These rounds concern a small helical protein of 93 residues, the binder, placed against the VRR-NUC domain-containing protein, the target. Every structure and every outcome below is a model's prediction, not a laboratory result.

Target sequence: MSESKLQKKILDWLKENGCWVFKTVVCNRSGIPDVIGCTPKGRLFGIEVKYGSNKASQLQEYNLREIAKRGGIAILAYDLETVKKEISNE

Starting binder sequence: GADDDLSSDERERAAREAMRQLLRQMAAQYPNDDLAAIVEEALQAIERNDAEGFAAVMARMLDIIPLSPNQRRAFRQMFEFLRAVLEQMRANQ

Here is the predicted structure of the unmutated complex.
């Protein structure tokens, strides 16, 4: 499985579970999370999708913390199960 | 290692493009001529790194779209995050 295929699985699951989901094509260089959106209960989330041993950059980690500071759900996800757990437990 | 020149300019251009893509996706879900004008104002504020102008335009957007309380809260949180991205880019100049 590739990072882009994992991202697609995450996007599909989020949409099937009532989330508003947005994706950007160039986010890796921006530090903005690959997937950003809102839960049905009104919480912001940001998800940085990684595969294998790839690490989040300092800017990606900073932006995830900024989302968390504002009461959002900040996720660094190496698999779909992490996303399911974090989003379902809100 | 080499400084790979994801320079601050390249990162800023990518961040502005990401923000533009997000705004256009949001506007596409609520097609409205008044919203289109507001989105254009927001894009101008992004281009200038005008975090305060961006926040003001987004507040107007929230007044126009008939959102539930949950949707309004989520959009407000997202806009506050995007404002912070603009502030970070301005601080790096």
């Amino acid at each position: 499985m590739s990072e882009s295929k994992l991202q697609k699985k995450i996007l599909d699951w989020l949409k099937e579970n009532g989330c508003w989901v947005f994706k950007t094509v160039v986010c890796n260089r921006s530090g903005i999370p690959d997937v950003i959106g809102c839960t049905p209960k009104g919480r912001l989330f940001g998800i940085e999708v990684k595969y294998g041993s790839n690490k989040a950059s300092q800017l990606q980690e900073y932006n995830l913390r900024e989302i968390a500071k504002r009461g959002g759900i900040a996720i660094l996800a190496y698999d779909l199960e992490t996303v399911k757990k974090e989003i379902s437990n809100e | 290692g080499a400084d790979d020149d994801l320079s601050s300019d390249e990162r800023e251009r990518a961040a502005r493009e990401a923000m533009r893509q997000l705004l256009r996706q949001m506007a596409a879900q609520y097609p409205n001529d008044d919203l289109a004008a507001i989105v254009e104002e927001a894009l101008q504020a992004i281009e200038r790194n005008d975090a305060e102008g961006f926040a003001a335009v987004m507040a107007r957007m929230l007044d126009i779209i008939p959102l539930s309380p949950n949707q309004r809260r989520a959009f407000r949180q997202m806009f506050e995050f995007l404002r912070a991205v603009l502030e970070q880019m301005r601080a790096n100049q």

The starting binder lays two helices, its first and its fourth, across the target. On helix 1, Leu22 packs against the target's Phe22, Thr24 and Ile36, while Gln21, Gln25 and Gln29 hydrogen-bond along the neighboring strand and loop. On helix 4, Asn70 and Arg73 reach the backbone of the target's Pro40 to Gly42 turn, Met78 covers Phe22 and Leu44, and Phe81 sits among Pro33, Ile36, Asn63, Glu66 and Ile67. This design is the first template. Each round is compared with the current template, and its substitutions are carried forward only if it is predicted to bind better.

Is binding lost with R11K + A74W? Arg11 is on helix 1 and Ala74 on helix 4.

Prediction: yes, binding declines, and the template stays. Ala74 is a small residue against the target's Cys38 and Gly42. Trp74 touches more, adding Phe22 and Gly37, but Gln71 lets go of the target's Trp20 and Phe81 of its Pro33. Lys11 now packs on the target's Leu59. A likely reason is that so large a side chain crowds a tight spot, though the round cannot separate it from R11K.

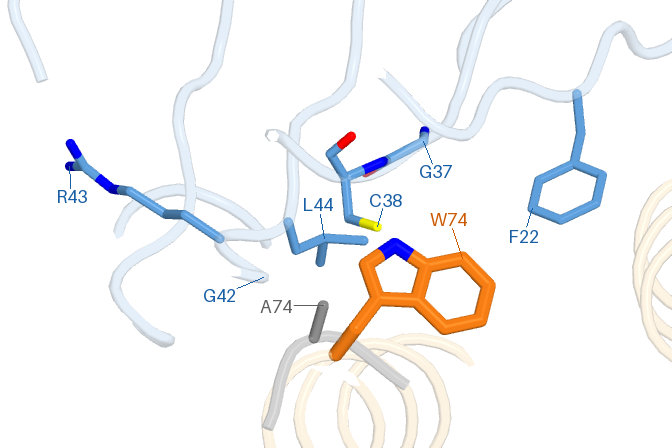
Close-up of A74W, with the old side chain gray, the new one orange, and the target's Phe22, Gly37, Cys38, Gly42, Arg43 and Leu44 blue. Throughout, dashed lines are the polar contacts of just the one model drawn; the discussion ignores those that don't recur across predictions.

I would be grateful to learn whether the D34E + Q88H variant is expected to keep, gain or lose binding to the target.

Prediction: likely to keep it, with no real change, so the template stands. Asp34, on helix 2, has no steady contact with the target, and neither does Glu34; the swap also preserves the negative charge. Gln88, near the end of helix 4, packs on the target's Tyr62, and His88 does the same. With the contacts so little altered, a level result is unsurprising.

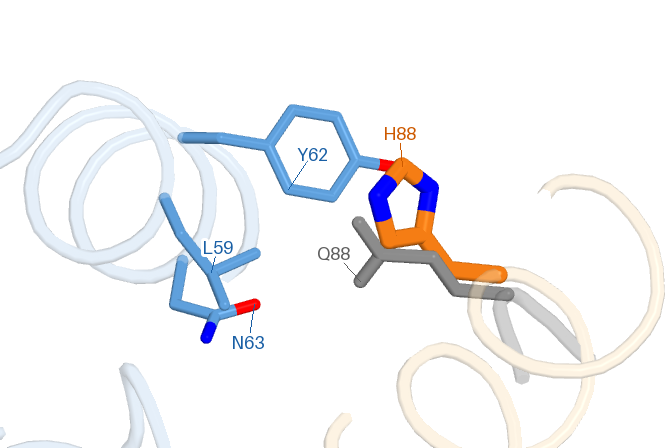
Close-up of Q88H beside the target's Leu59, Tyr62 and Asn63.

Had A14K + Q29N + A84L been chosen, would the binder be expected to hold the target more firmly?

Prediction: no, far less firmly, and nothing is carried forward. Lys14, on helix 1, still packs on the target's Ser30, as Ala14 does. Asn29 stays against the target's Trp20 but loses the hydrogen bond that Gln29 makes there. On helix 4, Leu84 packs on the target's Glu66, which Ala84 only grazes. One plausible cost is the positive charge of Lys14 arriving close to the target's Arg29, but three substitutions share this result.

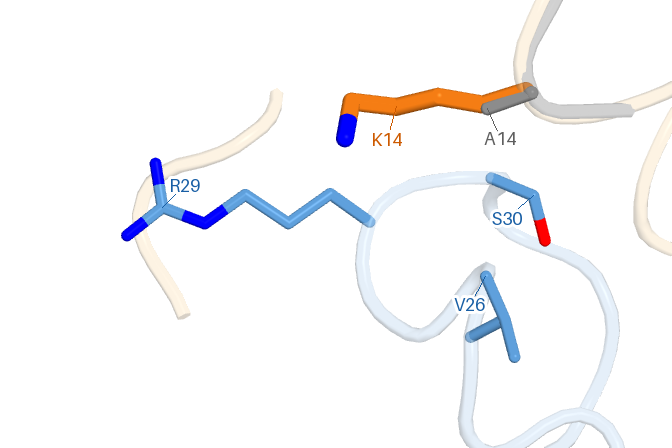
Close-up of A14K with the target's Val26, Arg29 and Ser30.

Is binding lost with Q71M + M78H? Both positions are on helix 4.

Prediction: yes, by a wide margin, and the template is unchanged. In the template, Gln71 rests on the target's Trp20 and Met78 covers its Phe22 and Leu44. The model finds no trustworthy placement for the variant, so its new contacts cannot be read. Histidine is more polar than methionine, which may suit a greasy patch poorly; what Q71M contributes is unknown.

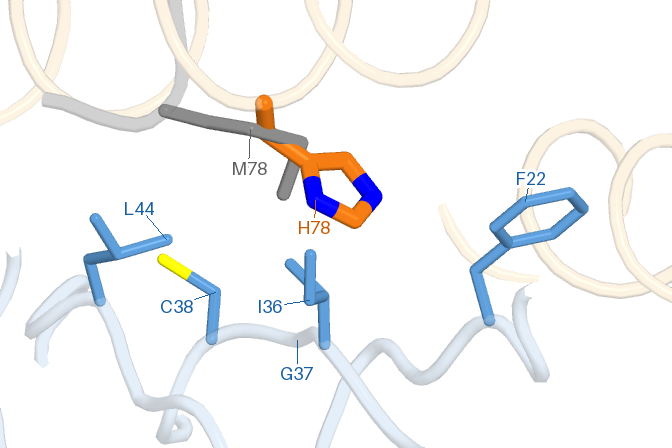
Close-up of M78H with the target's Phe22, Ile36, Gly37, Cys38 and Leu44.

I would be grateful to learn whether the L6A + A14E + F81Y variant is expected to keep, gain or lose binding to the target.

Prediction: likely to gain binding, by a plain margin, so all three substitutions enter the template. Ala6 gives up Leu6's packing on the target's Arg29. Glu14, however, forms a salt bridge with that same arginine and hydrogen-bonds to its backbone. On helix 4, Tyr81 keeps Phe81's packing on the target's Asn63, Glu66 and Ile67, loses Pro33 and Ile36, and adds a hydrogen bond to Asn63. Opposite charges meeting at Arg29 offer a sensible reason, but the gain belongs to the trio.

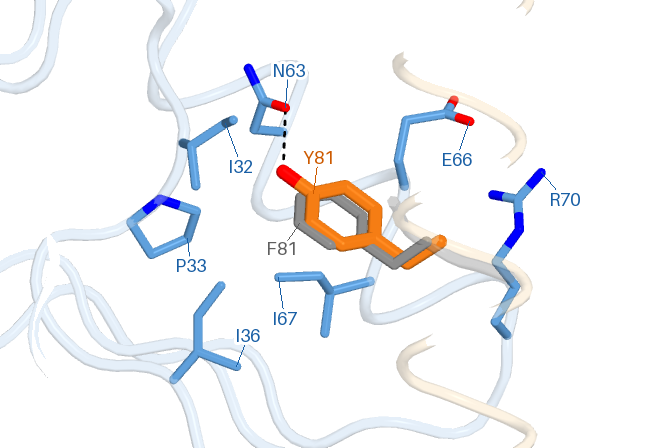
Close-up of F81Y with the target's Ile32, Pro33, Ile36, Asn63, Glu66, Ile67 and Arg70.

Had R73I + M78G + Y81S been chosen, all on helix 4, would the binder be expected to hold on more firmly?

Prediction: no, far less firmly, and the template is kept. Three template contacts are at stake: Arg73's hydrogen bond to the backbone of the target's Lys41, Met78's cover over Phe22 and Leu44, and Tyr81's place beside Asn63, Glu66 and Ile67. The variant has no dependable modelled pose. Each new side chain is smaller than the old, so lost contact surface is a fair inference, with the blame undivided.

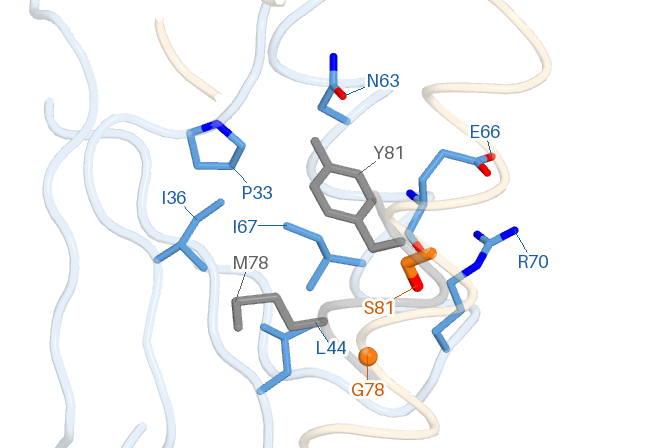
Close-up of Y81S and M78G, the variant laid onto the earlier design's pose, with the target's Pro33, Ile36, Leu44, Asn63, Glu66, Ile67 and Arg70.

Is binding lost with F75L + E80S? Both residues are on helix 4.

Prediction: no, it's gained, again by a plain margin, and both substitutions join the template. Phe75 packs on the target's Trp20 and Cys38; Leu75 keeps only the tryptophan. Glu80 merely grazes the target's Arg70, whereas Ser80 packs on it and hydrogen-bonds to it through both side chain and backbone. The new contacts with Arg70 may outweigh the lost touch on Cys38, though the pair is tested only together.

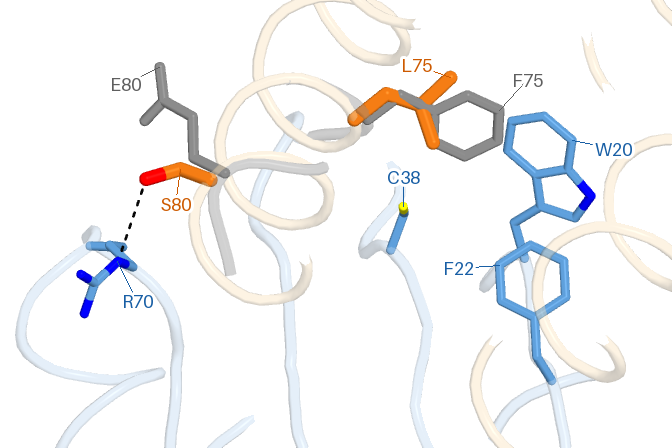
Close-up of F75L and E80S with the target's Trp20, Phe22, Cys38 and Arg70.

I would be grateful to learn whether the E14V + N70R + R73T variant is expected to keep, gain or lose binding to the target.

Prediction: likely to lose binding, and heavily, so the template holds. Val14 packs on the target's Val26 and Ser30 but cannot form Glu14's salt bridge with Arg29. Arg70 touches only the target's Lys41, where Asn70 also hydrogen-bonds to the backbone of Pro40. Thr73 just brushes Gly42, and Arg73's bond to the backbone of Lys41 is gone. Losing polar partners at both ends of the site is the likeliest reason, with no single culprit.

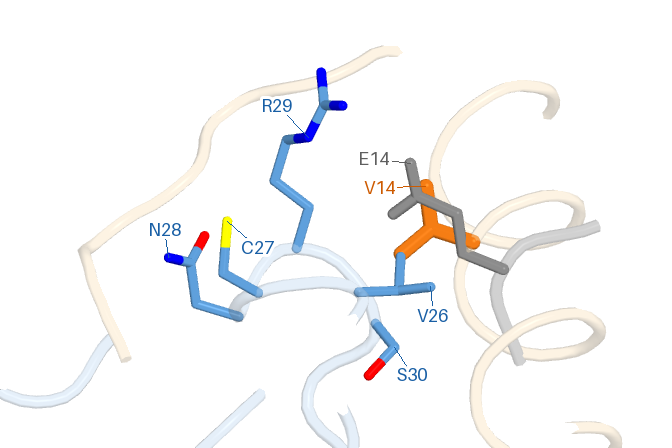
Close-up of E14V with the target's Val26, Cys27, Asn28, Arg29 and Ser30.

Had L22F + R73G been chosen, would the binder be expected to grip the target more firmly?

Prediction: no, far less firmly, and the template remains. On helix 1, Phe22 still packs on the target's Thr24 and Ile36 but leaves the target's own Phe22. On helix 4, Gly73 has no side chain with which to replace Arg73's hydrogen bond to the backbone of Lys41. Binder residues Asn70 and Ala74 also lose some packing nearby. The missing arginine is a reasonable suspect, but L22F may share the cost.

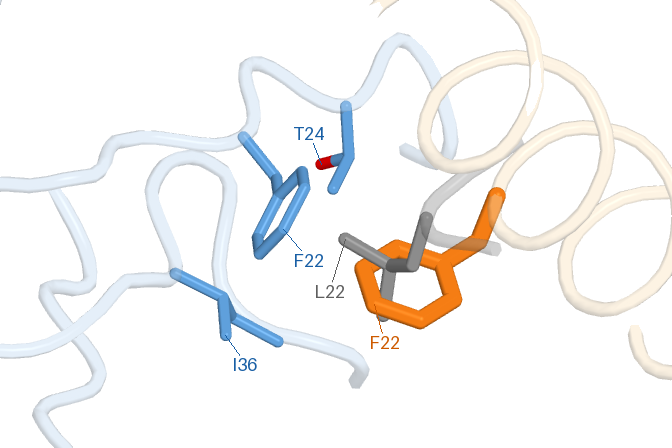
Close-up of L22F with the target's Phe22, Thr24 and Ile36.

Is binding lost with L22I + L75F?

Prediction: no, it's preserved at about the same level, and the template does not change. Ile22 keeps the target's Phe22 and Thr24 but drops Ile36. Phe75, the residue the starting design has here, packs on Trp20 and regains Cys38. A few neighboring contacts come and go. All these side chains are hydrophobic, which probably explains why the exchange is tolerated.

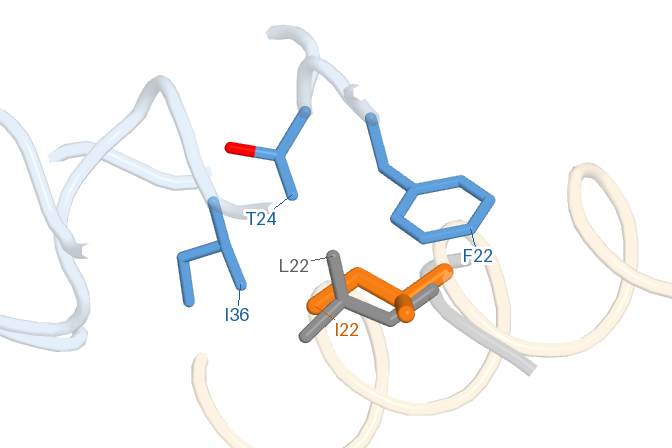
Close-up of L22I with the target's Phe22, Thr24 and Ile36.

I would be grateful to learn whether the E10D + A74Q variant is expected to keep, gain or lose binding to the target.

Prediction: likely to lose binding, by a large margin, so neither is adopted. Glu10, on helix 1, makes a salt bridge with the target's Arg29; Asp10, one carbon shorter, only grazes it. Gln74 gains hydrogen bonds to the backbone of the target's Cys38 and Thr39, yet gives up Ala74's packing on Gly42 and Arg43 and its backbone-to-backbone bond with Gly42. The bulkier residue may disturb this close approach, though E10D clouds the matter.

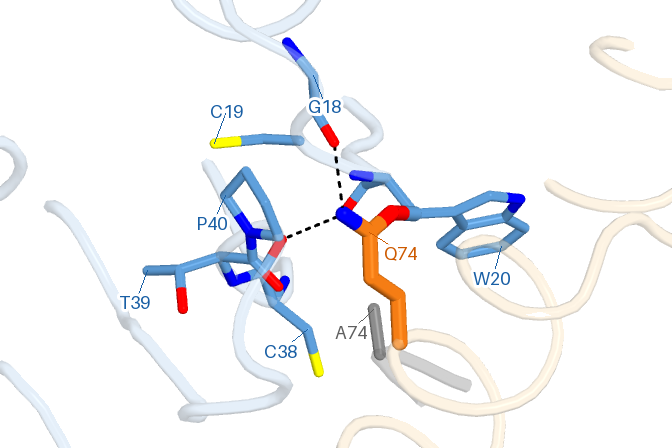
Close-up of A74Q, the old binder laid onto the new pose, with the target's Gly18, Cys19, Trp20, Cys38, Thr39 and Pro40.

Had N70Y + A74N been chosen, would the binder be expected to hold on more firmly?

Prediction: no, far less firmly, and the template stands. Both residues face the target's turn: Asn70 hydrogen-bonds to the backbone of Pro40 and packs on Lys41 and Gly42, while Ala74 lies against Cys38, Gly42 and Arg43. The variant's pose is too uncertain to show what replaces these contacts. Both substitutions add bulk where the helix runs close to the target, which may be the trouble.

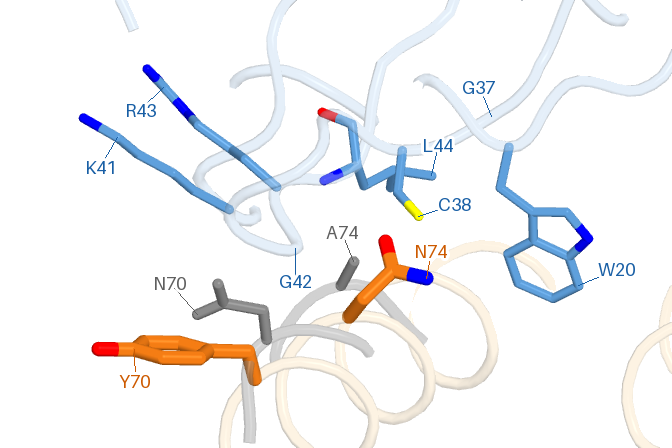
Close-up of A74N and N70Y with the target's Trp20, Gly37, Cys38, Lys41, Gly42, Arg43 and Leu44.

Is binding lost with A84E + Q88H? Both sit toward the end of helix 4.

Prediction: yes, binding declines plainly, and the template is retained. Ala84 grazes the target's Glu66 and Arg70; Glu84 grazes only Arg70. His88 brushes Tyr62, where Gln88 now hydrogen-bonds to it. The whole pose shifts, and Glu14 loses its hydrogen bond to the backbone of Arg29. Placing Glu84 near the target's Glu66 sets like charges close together, a possible but unproven cause.

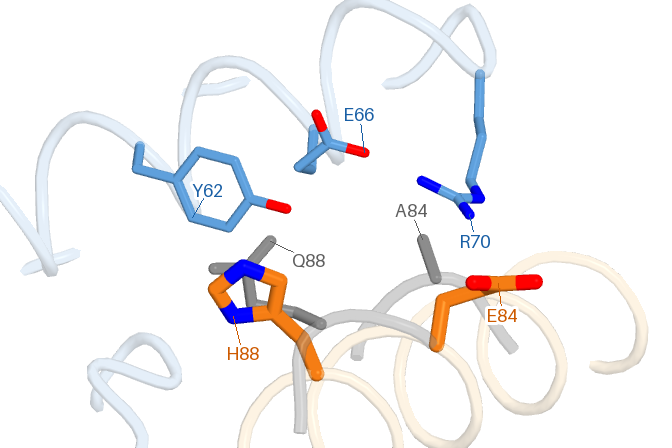
Close-up of A84E and Q88H with the target's Tyr62, Glu66 and Arg70.

I would be grateful to learn whether the M19L + L22I + Q25R variant, all on helix 1, is expected to keep, gain or lose binding to the target.

Prediction: likely to keep it, at roughly the template's level, so the template goes on unaltered. Leu19 skims the target's Ile32 just as Met19 does. Ile22 retains Phe22 and Ile36 but not Thr24. Arg25 still packs on Phe22, without Gln25's hydrogen bond to the backbone of Lys23. Glu14 gains a hydrogen bond to the backbone of the target's Asn28, which may help offset that loss.

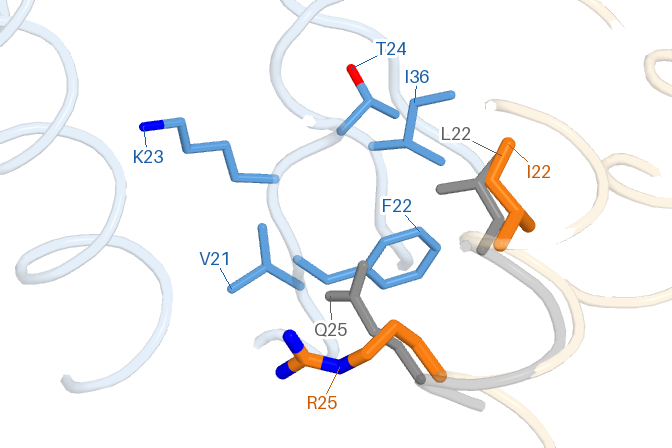
Close-up of L22I and Q25R with the target's Val21, Phe22, Lys23, Thr24 and Ile36.

Had A15T + Q77L + Y81Q been chosen, would the binder be expected to hold the target more firmly?

Prediction: no, far less firmly, and none is carried forward. Ala15, on helix 1, only skims the target's Ser30 and Ile32. On helix 4, Gln77 hydrogen-bonds to the backbone of Leu44, and leucine's side chain cannot do that. Gln81 lacks the aromatic ring that Tyr81 sets against Asn63, Glu66 and Ile67. Either loss could matter, but no reliable pose emerges to show which does.

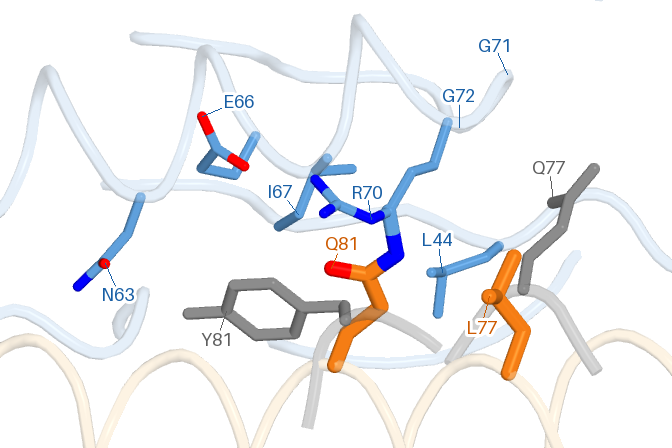
Close-up of Y81Q and Q77L with the target's Leu44, Asn63, Glu66, Ile67, Arg70, Gly71 and Gly72.

Is binding lost with E10I + R73H?

Prediction: yes, binding declines plainly, and the template is kept. Ile10 carries no charge, so the salt bridge from Glu10 to the target's Arg29 disappears. His73 makes no lasting contact, and Arg73's hydrogen bond to the backbone of Lys41 goes too. The pose shifts, bringing Gln21 and Gln25 some new contacts on the target's loop. Those seem not to repay the two polar links, which fall together here.

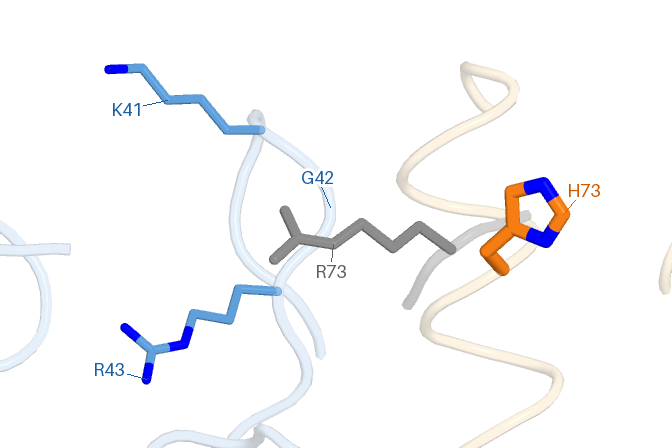
Close-up of R73H with the target's Lys41, Gly42 and Arg43.

I would be grateful to learn whether the Q25F + Q29T + Y81I variant is expected to keep, gain or lose binding to the target.

Prediction: likely to lose binding, by a large margin, so the template survives. Gln25 and Gln29 hydrogen-bond to the backbone of the target's Lys23 and Val21, and Gln29 also bonds to Trp20. Phenylalanine cannot make such a side-chain bond, and threonine is shorter. Ile81 offers neither the ring nor the hydroxyl of Tyr81. The model gives no dependable pose, so these remain suspicions shared by three positions.

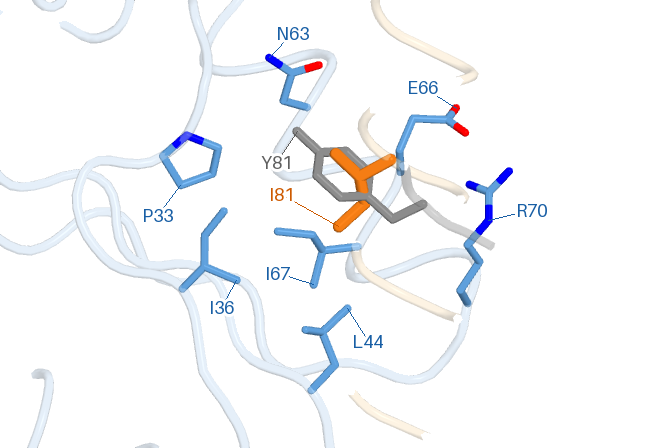
Close-up of Y81I with the target's Pro33, Ile36, Leu44, Asn63, Glu66, Ile67 and Arg70.

Had Q21H + L75R been chosen, would the binder be expected to hold on more firmly?

Prediction: no, far less firmly, and the template is untouched. Gln21, on helix 1, hydrogen-bonds to the backbone of the target's Val25; His21 finds no steady partner. Arg75 still lies on Trp20, as Leu75 does, but the binder settles in a different pose. Putting a charge where a hydrophobic residue sits may be unfavorable, though the lost bond at position 21 is an equal suspect.

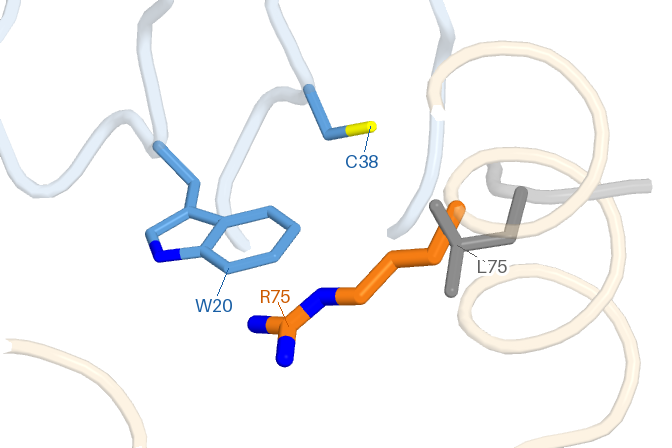
Close-up of L75R with the target's Trp20 and Cys38.

Is binding lost with R11M + A84K?

Prediction: yes, heavily, and the template stays as it is. Met11, on helix 1, packs on the target's Arg29 just as Arg11 does. Lys84, on helix 4, grazes Arg70 much as Ala84 does, though it no longer reaches Glu66. Met78 even gains packing on Ile36. These contacts do not account for so large a drop, and the round leaves the cause open.

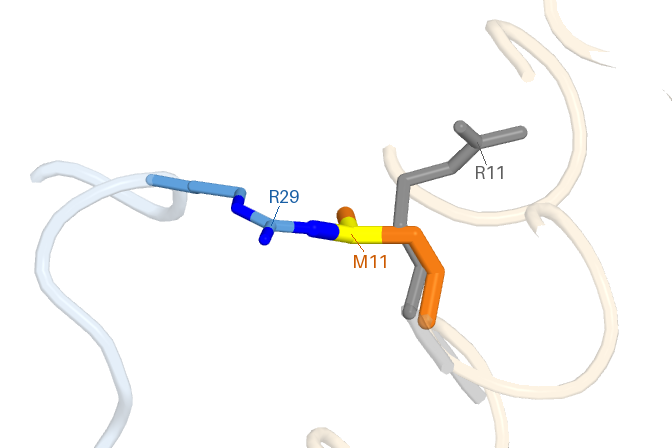
Close-up of R11M, the old binder laid onto the new pose, with the target's Arg29.

The best design is therefore the template carrying L6A, A14E, F81Y, F75L and E80S, predicted to bind far better than the starting binder.

Final binder sequence: GADDDASSDEREREAREAMRQLLRQMAAQYPNDDLAAIVEEALQAIERNDAEGFAAVMARMLDIIPLSPNQRRALRQMFSYLRAVLEQMRANQ

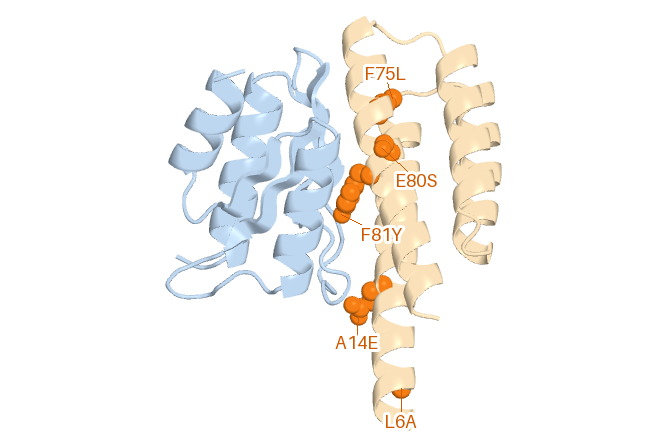
The whole final complex, target pale blue and binder pale orange, with the side chains that differ from the start shown as orange spheres.

What does this target want from a binder? The predictions favor acidic side chains on helix 1 facing the target's Arg29: glutamate at 14, and at 10, where both aspartate and isoleucine accompany losses. Beside them, position 22 wants a branched hydrophobic residue, leucine or isoleucine, against Phe22. Glutamines at 21 and 29 suit the exposed strand and loop backbone, while position 25 tolerates arginine in one combination.

On helix 4, the predictions favor asparagine at 70 and arginine at 73 for the turn around Lys41; four replacements at 73 all come with losses. Position 74 should stay small, since tryptophan, glutamine and asparagine all fare worse. Position 75 wants a hydrophobic side chain over Trp20, leucine or phenylalanine, and position 78 wants methionine over Phe22 and Leu44. Glutamine at 77 meets the backbone of Leu44, serine at 80 meets Arg70, and tyrosine at 81 combines a ring with a hydrogen bond to Asn63.

The predictions advise against bulk at 74, polar or shrunken residues at 78, non-aromatic ones at 81, and larger side chains at 84, where leucine, glutamate and lysine all accompany losses. Because every round joins two or more substitutions, these are patterns to test singly, not settled rules.